Researcher: One glutamate stands out at this site, in a target loop with three binder arginines around it. The target is the small ribosomal subunit protein uS9c from Thalassiosira pseudonana, and the binder is a nanobody.

The target sequence is MNTVFQKDKIGIGKRKRAVARVFLVPGTGTITINKVSGEKYLQYNTNYLNAIKAPLEKLNLTNQFDIVAIVRGGGLTGQTDSIKLGVARLLCKMEHENRLVLKPFGFLSRDARIKERKKYGLRKARKASQYSKR

The starting nanobody is QVQLQESGGGLVQPGGSLRLSCAASGSIFGINRMGWYRQAPGKQRELVAAIYGTGATLYADSVKGRFTISRDNAKNTVYLQMNSLKPEDTAVYYCTARRIAADVRYWGQGTQVTVSS

A model of the two together, with the target as the first chain:
Amino acid sequence: MNTVFQKDKIGIGKRKRAVARVFLVPGTGTITINKVSGEKYLQYNTNYLNAIKAPLEKLNLTNQFDIVAIVRGGGLTGQTDSIKLGVARLLCKMEHENRLVLKPFGFLSRDARIKERKKYGLRKARKASQYSKR
Amino acid sequence: QVQLQESGGGLVQPGGSLRLSCAASGSIFGINRMGWYRQAPGKQRELVAAIYGTGATLYADSVKGRFTISRDNAKNTVYLQMNSLKPEDTAVYYCTARRIAADVRYWGQGTQVTVSS
């Protein structure tokens, strides 16, 4: 385990009842969740594994960082989403301009009010993205 | 260890177009994005546009709709097509390459773009 220096930079993601603390360590693309391999933790579910890596892949950082996450609460779907949000937020801390790419694709959204408004068949992403006053 | 060579700058009238090129050479593995910053006299260097190796692009608000960044993988070259140029676009344009995992950024020597009557 070679996660010493980057553990001081933390991305926090919350989704439903799940809370994730995410660390990115320069590495080869491995995932560790709660001290076990991410594959085993997420029951070898490729959809969950791919979701966690998606922010890195969007920025062409695949296989350049290992993801280390400590997560609690919620179920596996909520935990996966919380880790994904934590990864995206940490990437923005590391390079502010990454926000310009990640935000339009929804990687930084945690706004539950936008989701509540969708319960009436709201035409979704277009209207939700405009809600913040413009 | 990475060399960036800009070209394509020059003098152009308002409303005109220019195309900047940036050829990368050297140890280019691990670079996750390339792009352009610009610096006008007396001002801070500012982001113009960038392209990630995935093809994802970003632009400063002041250039959206007028500038287009693109990449030729075979030539390791990034282009900035600048249309509808305005006098406020006058600046030295610097190519940049970013290796986030090593926290390193490379800069070219810059190319002058001047938009005036």

Modeller: The complexes are models, so every structure and binding outcome here is a prediction, not a measurement. Numbering runs sequentially along each chain, with no antibody scheme. That glutamate is the target's E95, which forms salt bridges with the binder's R33, R98 and R105.

Researcher: What does the mutation T54L do in CDR2?

Modeller: Computed binding goes down sharply. The binder's T54 hydrogen bonds to the backbone of target K58 and rests against N60, while the leucine candidate has no reliable pose. Leucine lacks the hydroxyl and may be too bulky for this polar spot.

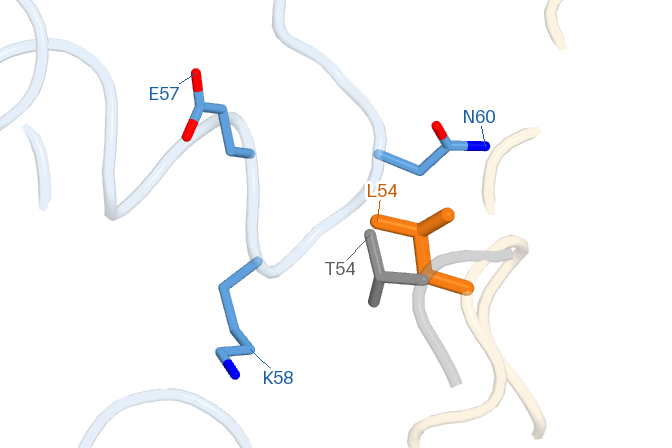
T54L near target E57, K58 and N60, with the old side chain gray, the new one orange and target residues blue. The close-ups each come from a single predicted structure, whose polar contacts are dashed; some don't hold up in repeat predictions, and the text doesn't count them.

Researcher: How about F29S/I100F, in CDR1 and CDR3?

Modeller: This candidate is expected to be a stronger binder and becomes the baseline. Neither residue at binder position 29 keeps contact with the target. F100, like the isoleucine, lies against target L61, F65 and E95, and its ring may fill that largely hydrophobic patch better. The binder's N32 also trades packing on target N60 for hydrogen bonds to N60 and Q64, while R33 stops packing against E97. Neither mutation can take the credit alone.

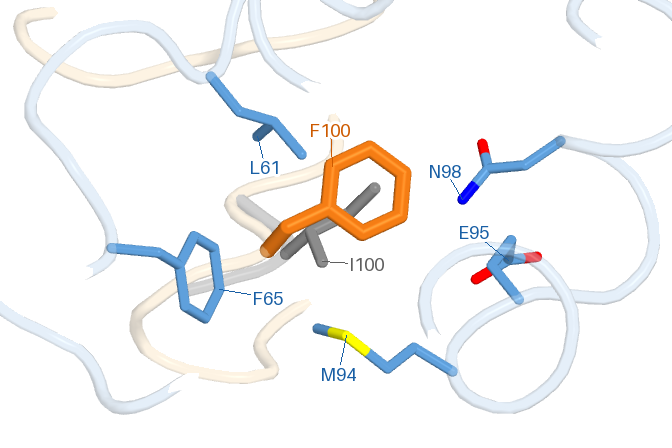
I100F with target L61, F65, M94, E95 and N98.

Researcher: And Y52K/R98S on that baseline?

Modeller: The pair is predicted to destabilize the complex severely. The binder's Y52 in CDR2 covers target L59 and V101 and hydrogen bonds to N98, while R98 in CDR3 pairs with E95. The candidate has no dependable pose, and losing either the ring or the salt bridge could be why.

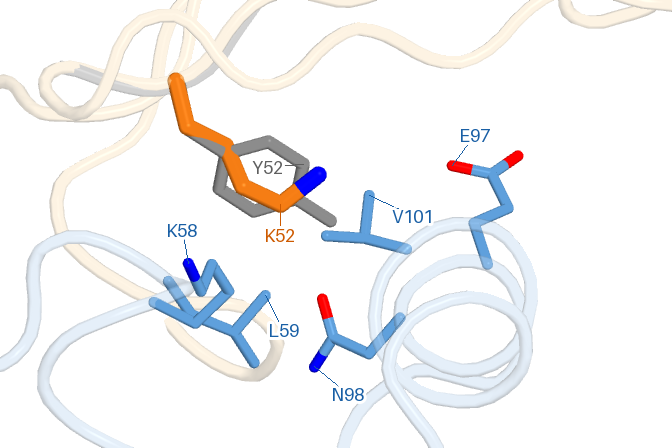
Y52K, laid onto the earlier pose, with target K58, L59, E97, N98 and V101.

Researcher: What happens with L58I in CDR2?

Modeller: Computed binding goes up, so the baseline now carries F29S/L58I/I100F. The binder's leucine touches target E97, L100 and V101. Isoleucine keeps the first two, and the binder's A56 now meets V101. Branching closer to the backbone may let this stretch sit better against the helix.

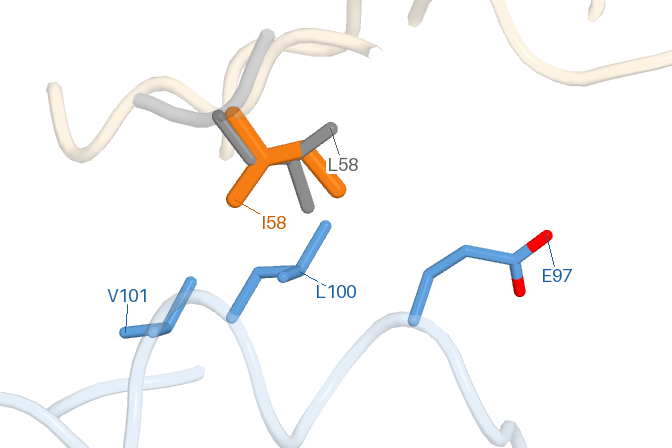
L58I with target E97, L100 and V101.

Researcher: What about I58K at the same position?

Modeller: It is expected to be a much weaker binder. The binder's I58 sits against target E97 and L100, and with lysine the pose becomes uncertain. A salt bridge to E97 might seem attractive, but this spot apparently prefers a compact hydrocarbon.

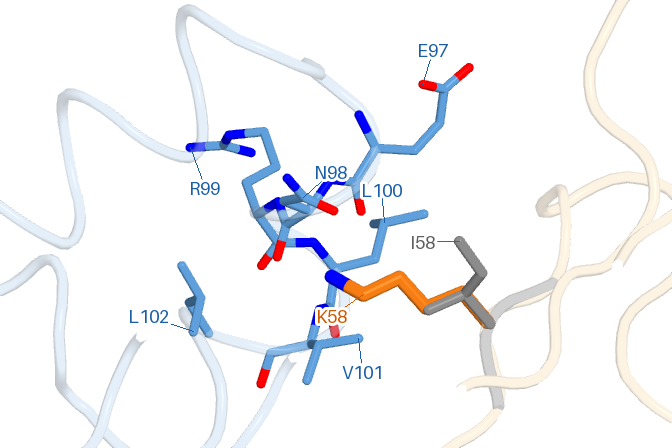
I58K, laid onto the earlier pose, with target E97, N98, R99, L100, V101 and L102.

Researcher: And I58R?

Modeller: Arginine is predicted to weaken binding greatly too, with no trustworthy pose to replace the isoleucine's contacts with target E97 and L100. Both long, charged side chains probably suit the hydrophobic surface of L100 poorly.

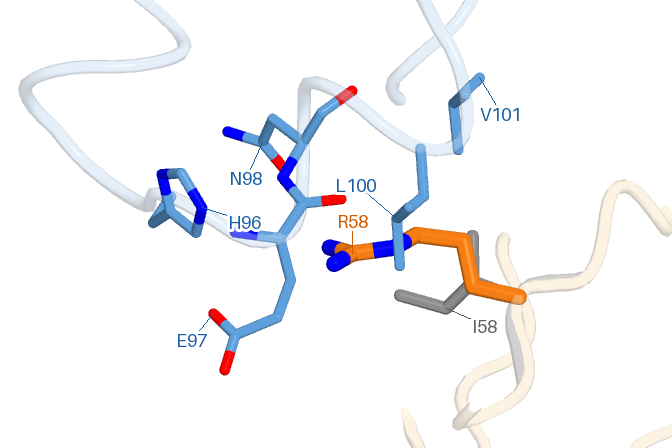
I58R, laid onto the earlier pose, with target H96, E97, N98, L100 and V101.

Researcher: How does T54H/F100H fare?

Modeller: Computed binding drops steeply. In the baseline, the binder's T54 bonds to the target's K58 backbone, and F100 lies on L61, F65, M94 and E95. The candidate finds no convincing placement. Histidine is bulkier than threonine and more polar than phenylalanine, so either change could be responsible.

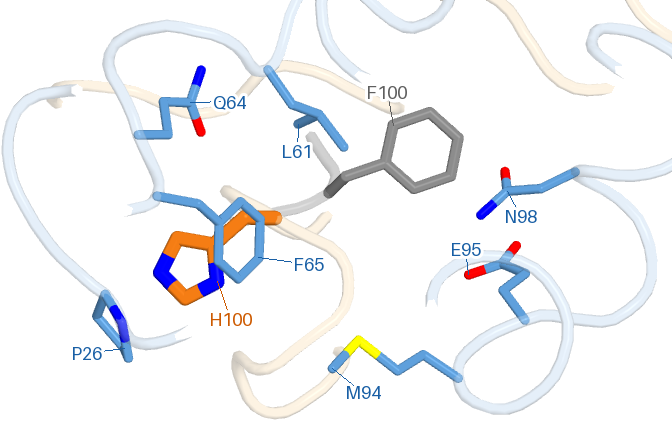
F100H with target P26, L61, Q64, F65, M94, E95 and N98.

Researcher: What does Y52F do?

Modeller: It is predicted to destabilize the complex greatly, leaving the pose in doubt. Phenylalanine keeps a ring that could cover target L59 and V101, but cannot make the tyrosine's side-chain hydrogen bond to N98. Since only the hydroxyl is removed, that bond looks important.

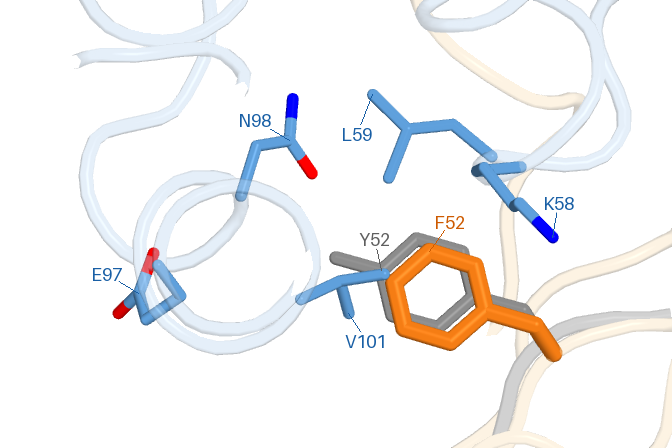
Y52F, laid onto the earlier pose, with target K58, L59, E97, N98 and V101.

Researcher: How about G30I/Y59A, in CDR1 and CDR2?

Modeller: Computed binding is essentially unchanged, and the baseline stays. The binder's G30 only grazes target Q64, as its Y59 does L100. Neither replacement holds a contact, and the binder's I58 comes away from E97. These peripheral contacts seem to contribute little.

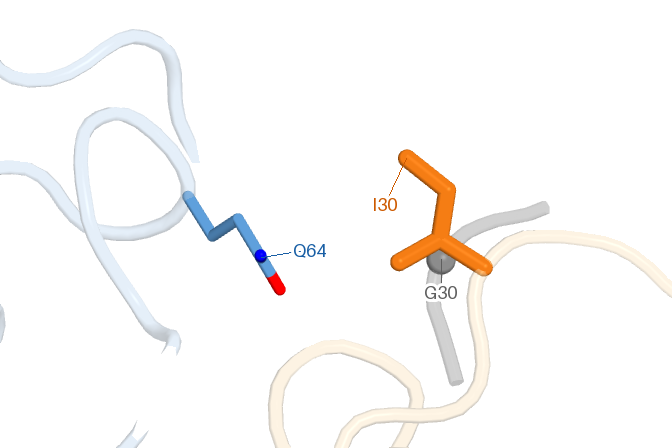
G30I with target Q64.

Researcher: What follows from R33L in CDR1?

Modeller: The candidate is expected to be a far weaker binder. The binder's R33 both leans on target E95 and forms a salt bridge with it, whereas leucine yields no reliable pose. A hydrocarbon probably leaves this acidic patch short of a partner.

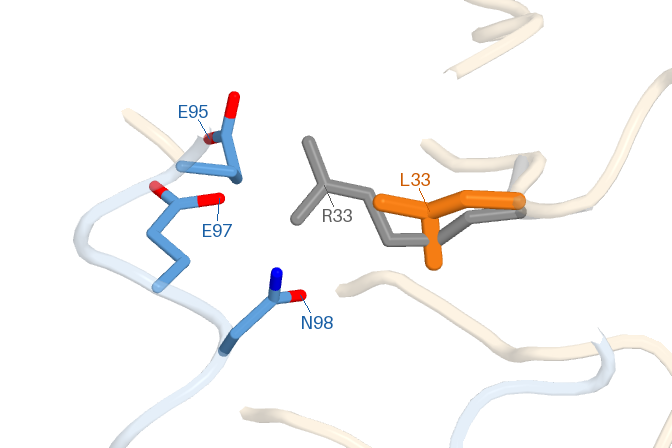
R33L with target E95, E97 and N98.

Researcher: And R33K/A56P?

Modeller: Computed binding stays about level, so the baseline is kept. The binder's K33 retains the salt bridge to target E95, adds one to E97, and packs against E97 instead of E95. P56 touches V101 as alanine does. The binder's T54 loses its contacts with K58 and N60, so gains and losses may cancel. This suggests that positive charge matters at 33, and that leucine's trouble at 54 may involve bulk as well as a missing bond.

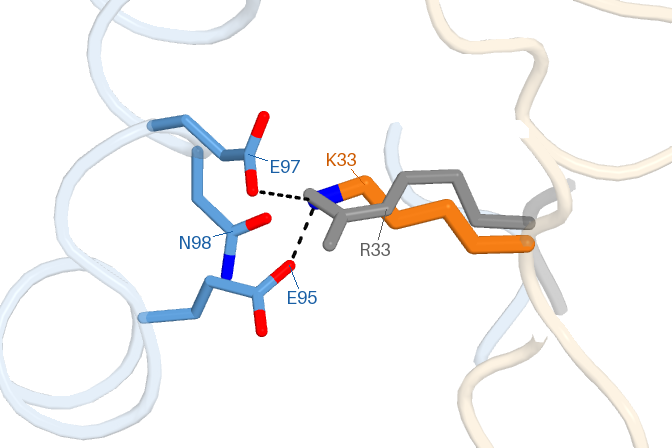
R33K with target E95, E97 and N98.

Researcher: What about N32F/R105H, in CDR1 and CDR3?

Modeller: Together they are predicted to weaken binding drastically. The binder's N32 hydrogen bonds to target N60 and Q64 and touches L61, while R105 pairs with E95. No credible pose emerges for the candidate. Phenylalanine cannot supply the side-chain bonds and histidine is mostly uncharged, so both are suspects.

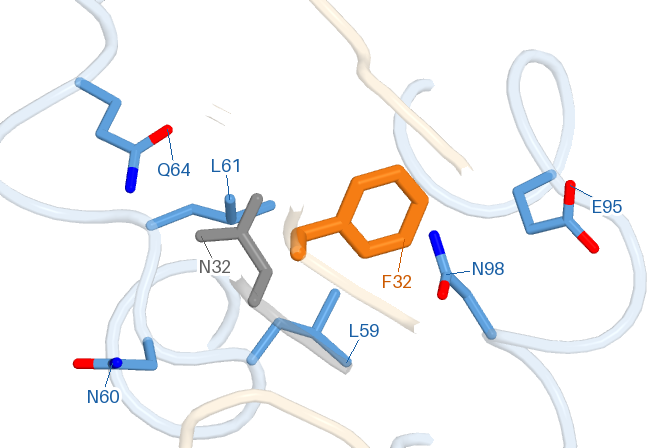
N32F with target L59, N60, L61, Q64, E95 and N98.

Researcher: What does N32Q do by itself?

Modeller: Computed binding falls a long way, and the pose is uncertain. The binder's asparagine bonds through its backbone to target N60, and through its side chain to Q64 and the N60 backbone. Glutamine offers the same amide one carbon further out, so this network appears to need an exact length.

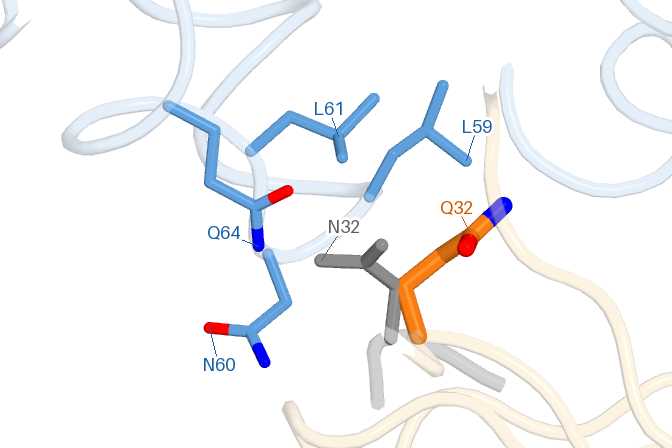
N32Q with target L59, N60, L61 and Q64.

Researcher: How does A56Y/F100R compare with the baseline?

Modeller: It is expected to be a much weaker binder. The binder's A56 meets target V101, and F100 covers the patch around L61, F65 and M94. Tyrosine may crowd the first spot and arginine brings charge to the second, but with no dependable pose the cause remains open.

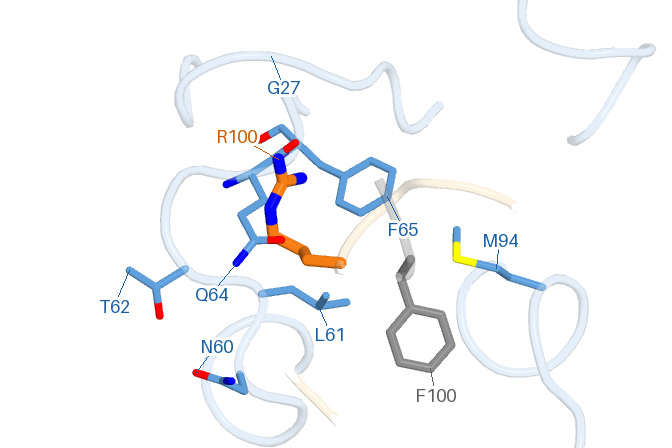
F100R, laid onto the earlier pose, with target G27, N60, L61, T62, Q64, F65 and M94.

Researcher: And G53H/I58R in CDR2?

Modeller: This is predicted to destabilize the complex heavily. The binder's G53 just brushes target N60, I58 rests on E97 and L100, and the candidate has no settled placement. I58R alone already brings a large predicted loss, so little can be learned about histidine at 53.

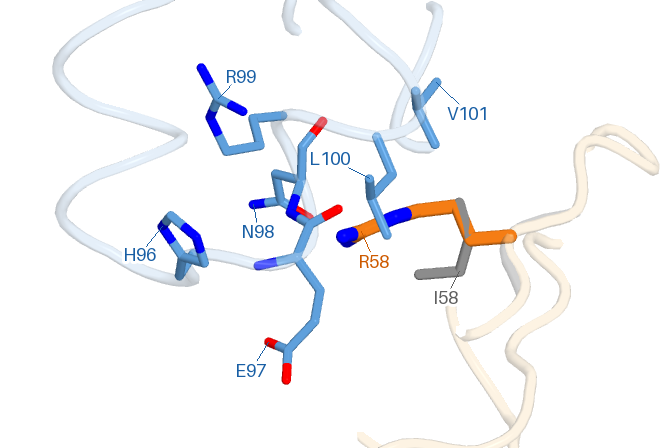
I58R, laid onto the earlier pose, with target H96, E97, N98, R99, L100 and V101.

Researcher: What is the outcome for N32L/R98K?

Modeller: Computed binding goes far down, with an unreliable pose. Leucine is close to the binder's N32 in size but cannot make its side-chain bonds to target N60 and Q64. Lysine keeps the charge that R98 presents to E95, with a shorter reach. The sensitivity to N32Q points toward position 32, though the pair does not isolate it.

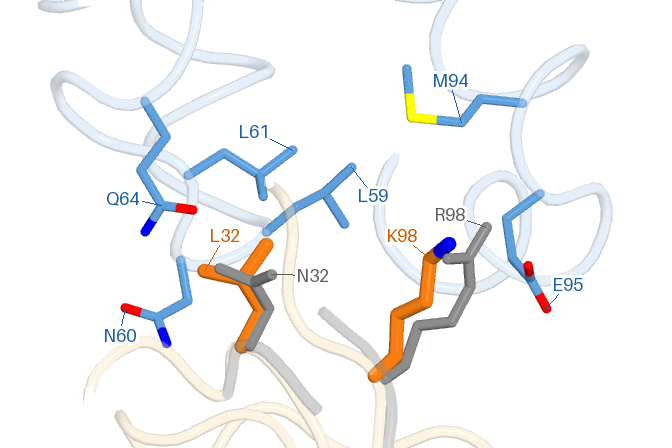
N32L/R98K, laid onto the earlier pose, with target L59, N60, L61, Q64, M94 and E95.

Researcher: What about R33H?

Modeller: It is predicted to weaken binding severely, and no convincing pose results. Histidine is shorter than the binder's R33 and usually neutral, so it probably cannot sustain the salt bridge to target E95. That fits the predicted loss with leucine and the tolerance of the lysine candidate.

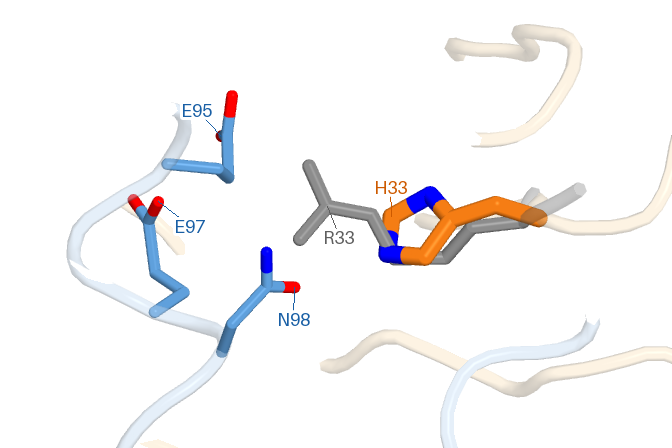
R33H, laid onto the earlier pose, with target E95, E97 and N98.

Researcher: Which design comes out best overall?

Modeller: The one carrying F29S/L58I/I100F. It is expected to be a far stronger binder than the start, and its interface is modelled with confidence.

Its sequence is QVQLQESGGGLVQPGGSLRLSCAASGSISGINRMGWYRQAPGKQRELVAAIYGTGATIYADSVKGRFTISRDNAKNTVYLQMNSLKPEDTAVYYCTARRFAADVRYWGQGTQVTVSS

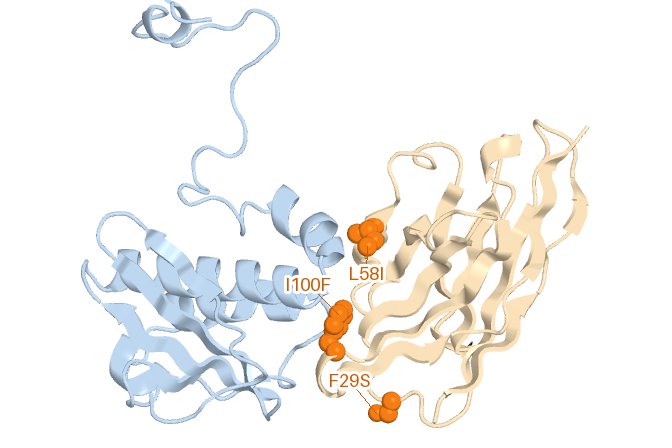
The whole final complex, with the target pale blue, the binder pale orange and the side chains that differ from the start as orange spheres.

Researcher: So what does this target want from a binder?

Modeller: The predictions favor positive charge around the target's E95. Binder position 33 takes arginine, or apparently lysine, and R98 and R105 add salt bridges, though neither is changed alone. The binder's framework Y37 and L47 meet the nearby E97.

They also favor precisely sized polar groups on the binder: asparagine at 32 for target N60 and Q64, tyrosine with its hydroxyl at 52 for N98, and a small threonine at 54 beside K58 and N60.

For hydrophobic contact, they favor isoleucine at binder position 58 against target L100 and a small residue at 56 against V101. Phenylalanine at 100, beside A101 of the binder, covers the target's L61, F65 and M94, although its benefit is seen only together with F29S.

The predictions argue against long, charged side chains at binder position 58, uncharged ones at 33, bulk at 54 and, less certainly, polar ones at 100. Even conservative mutations are best avoided at 32 and 52, where one extra carbon or one missing hydroxyl brings a large drop in computed binding.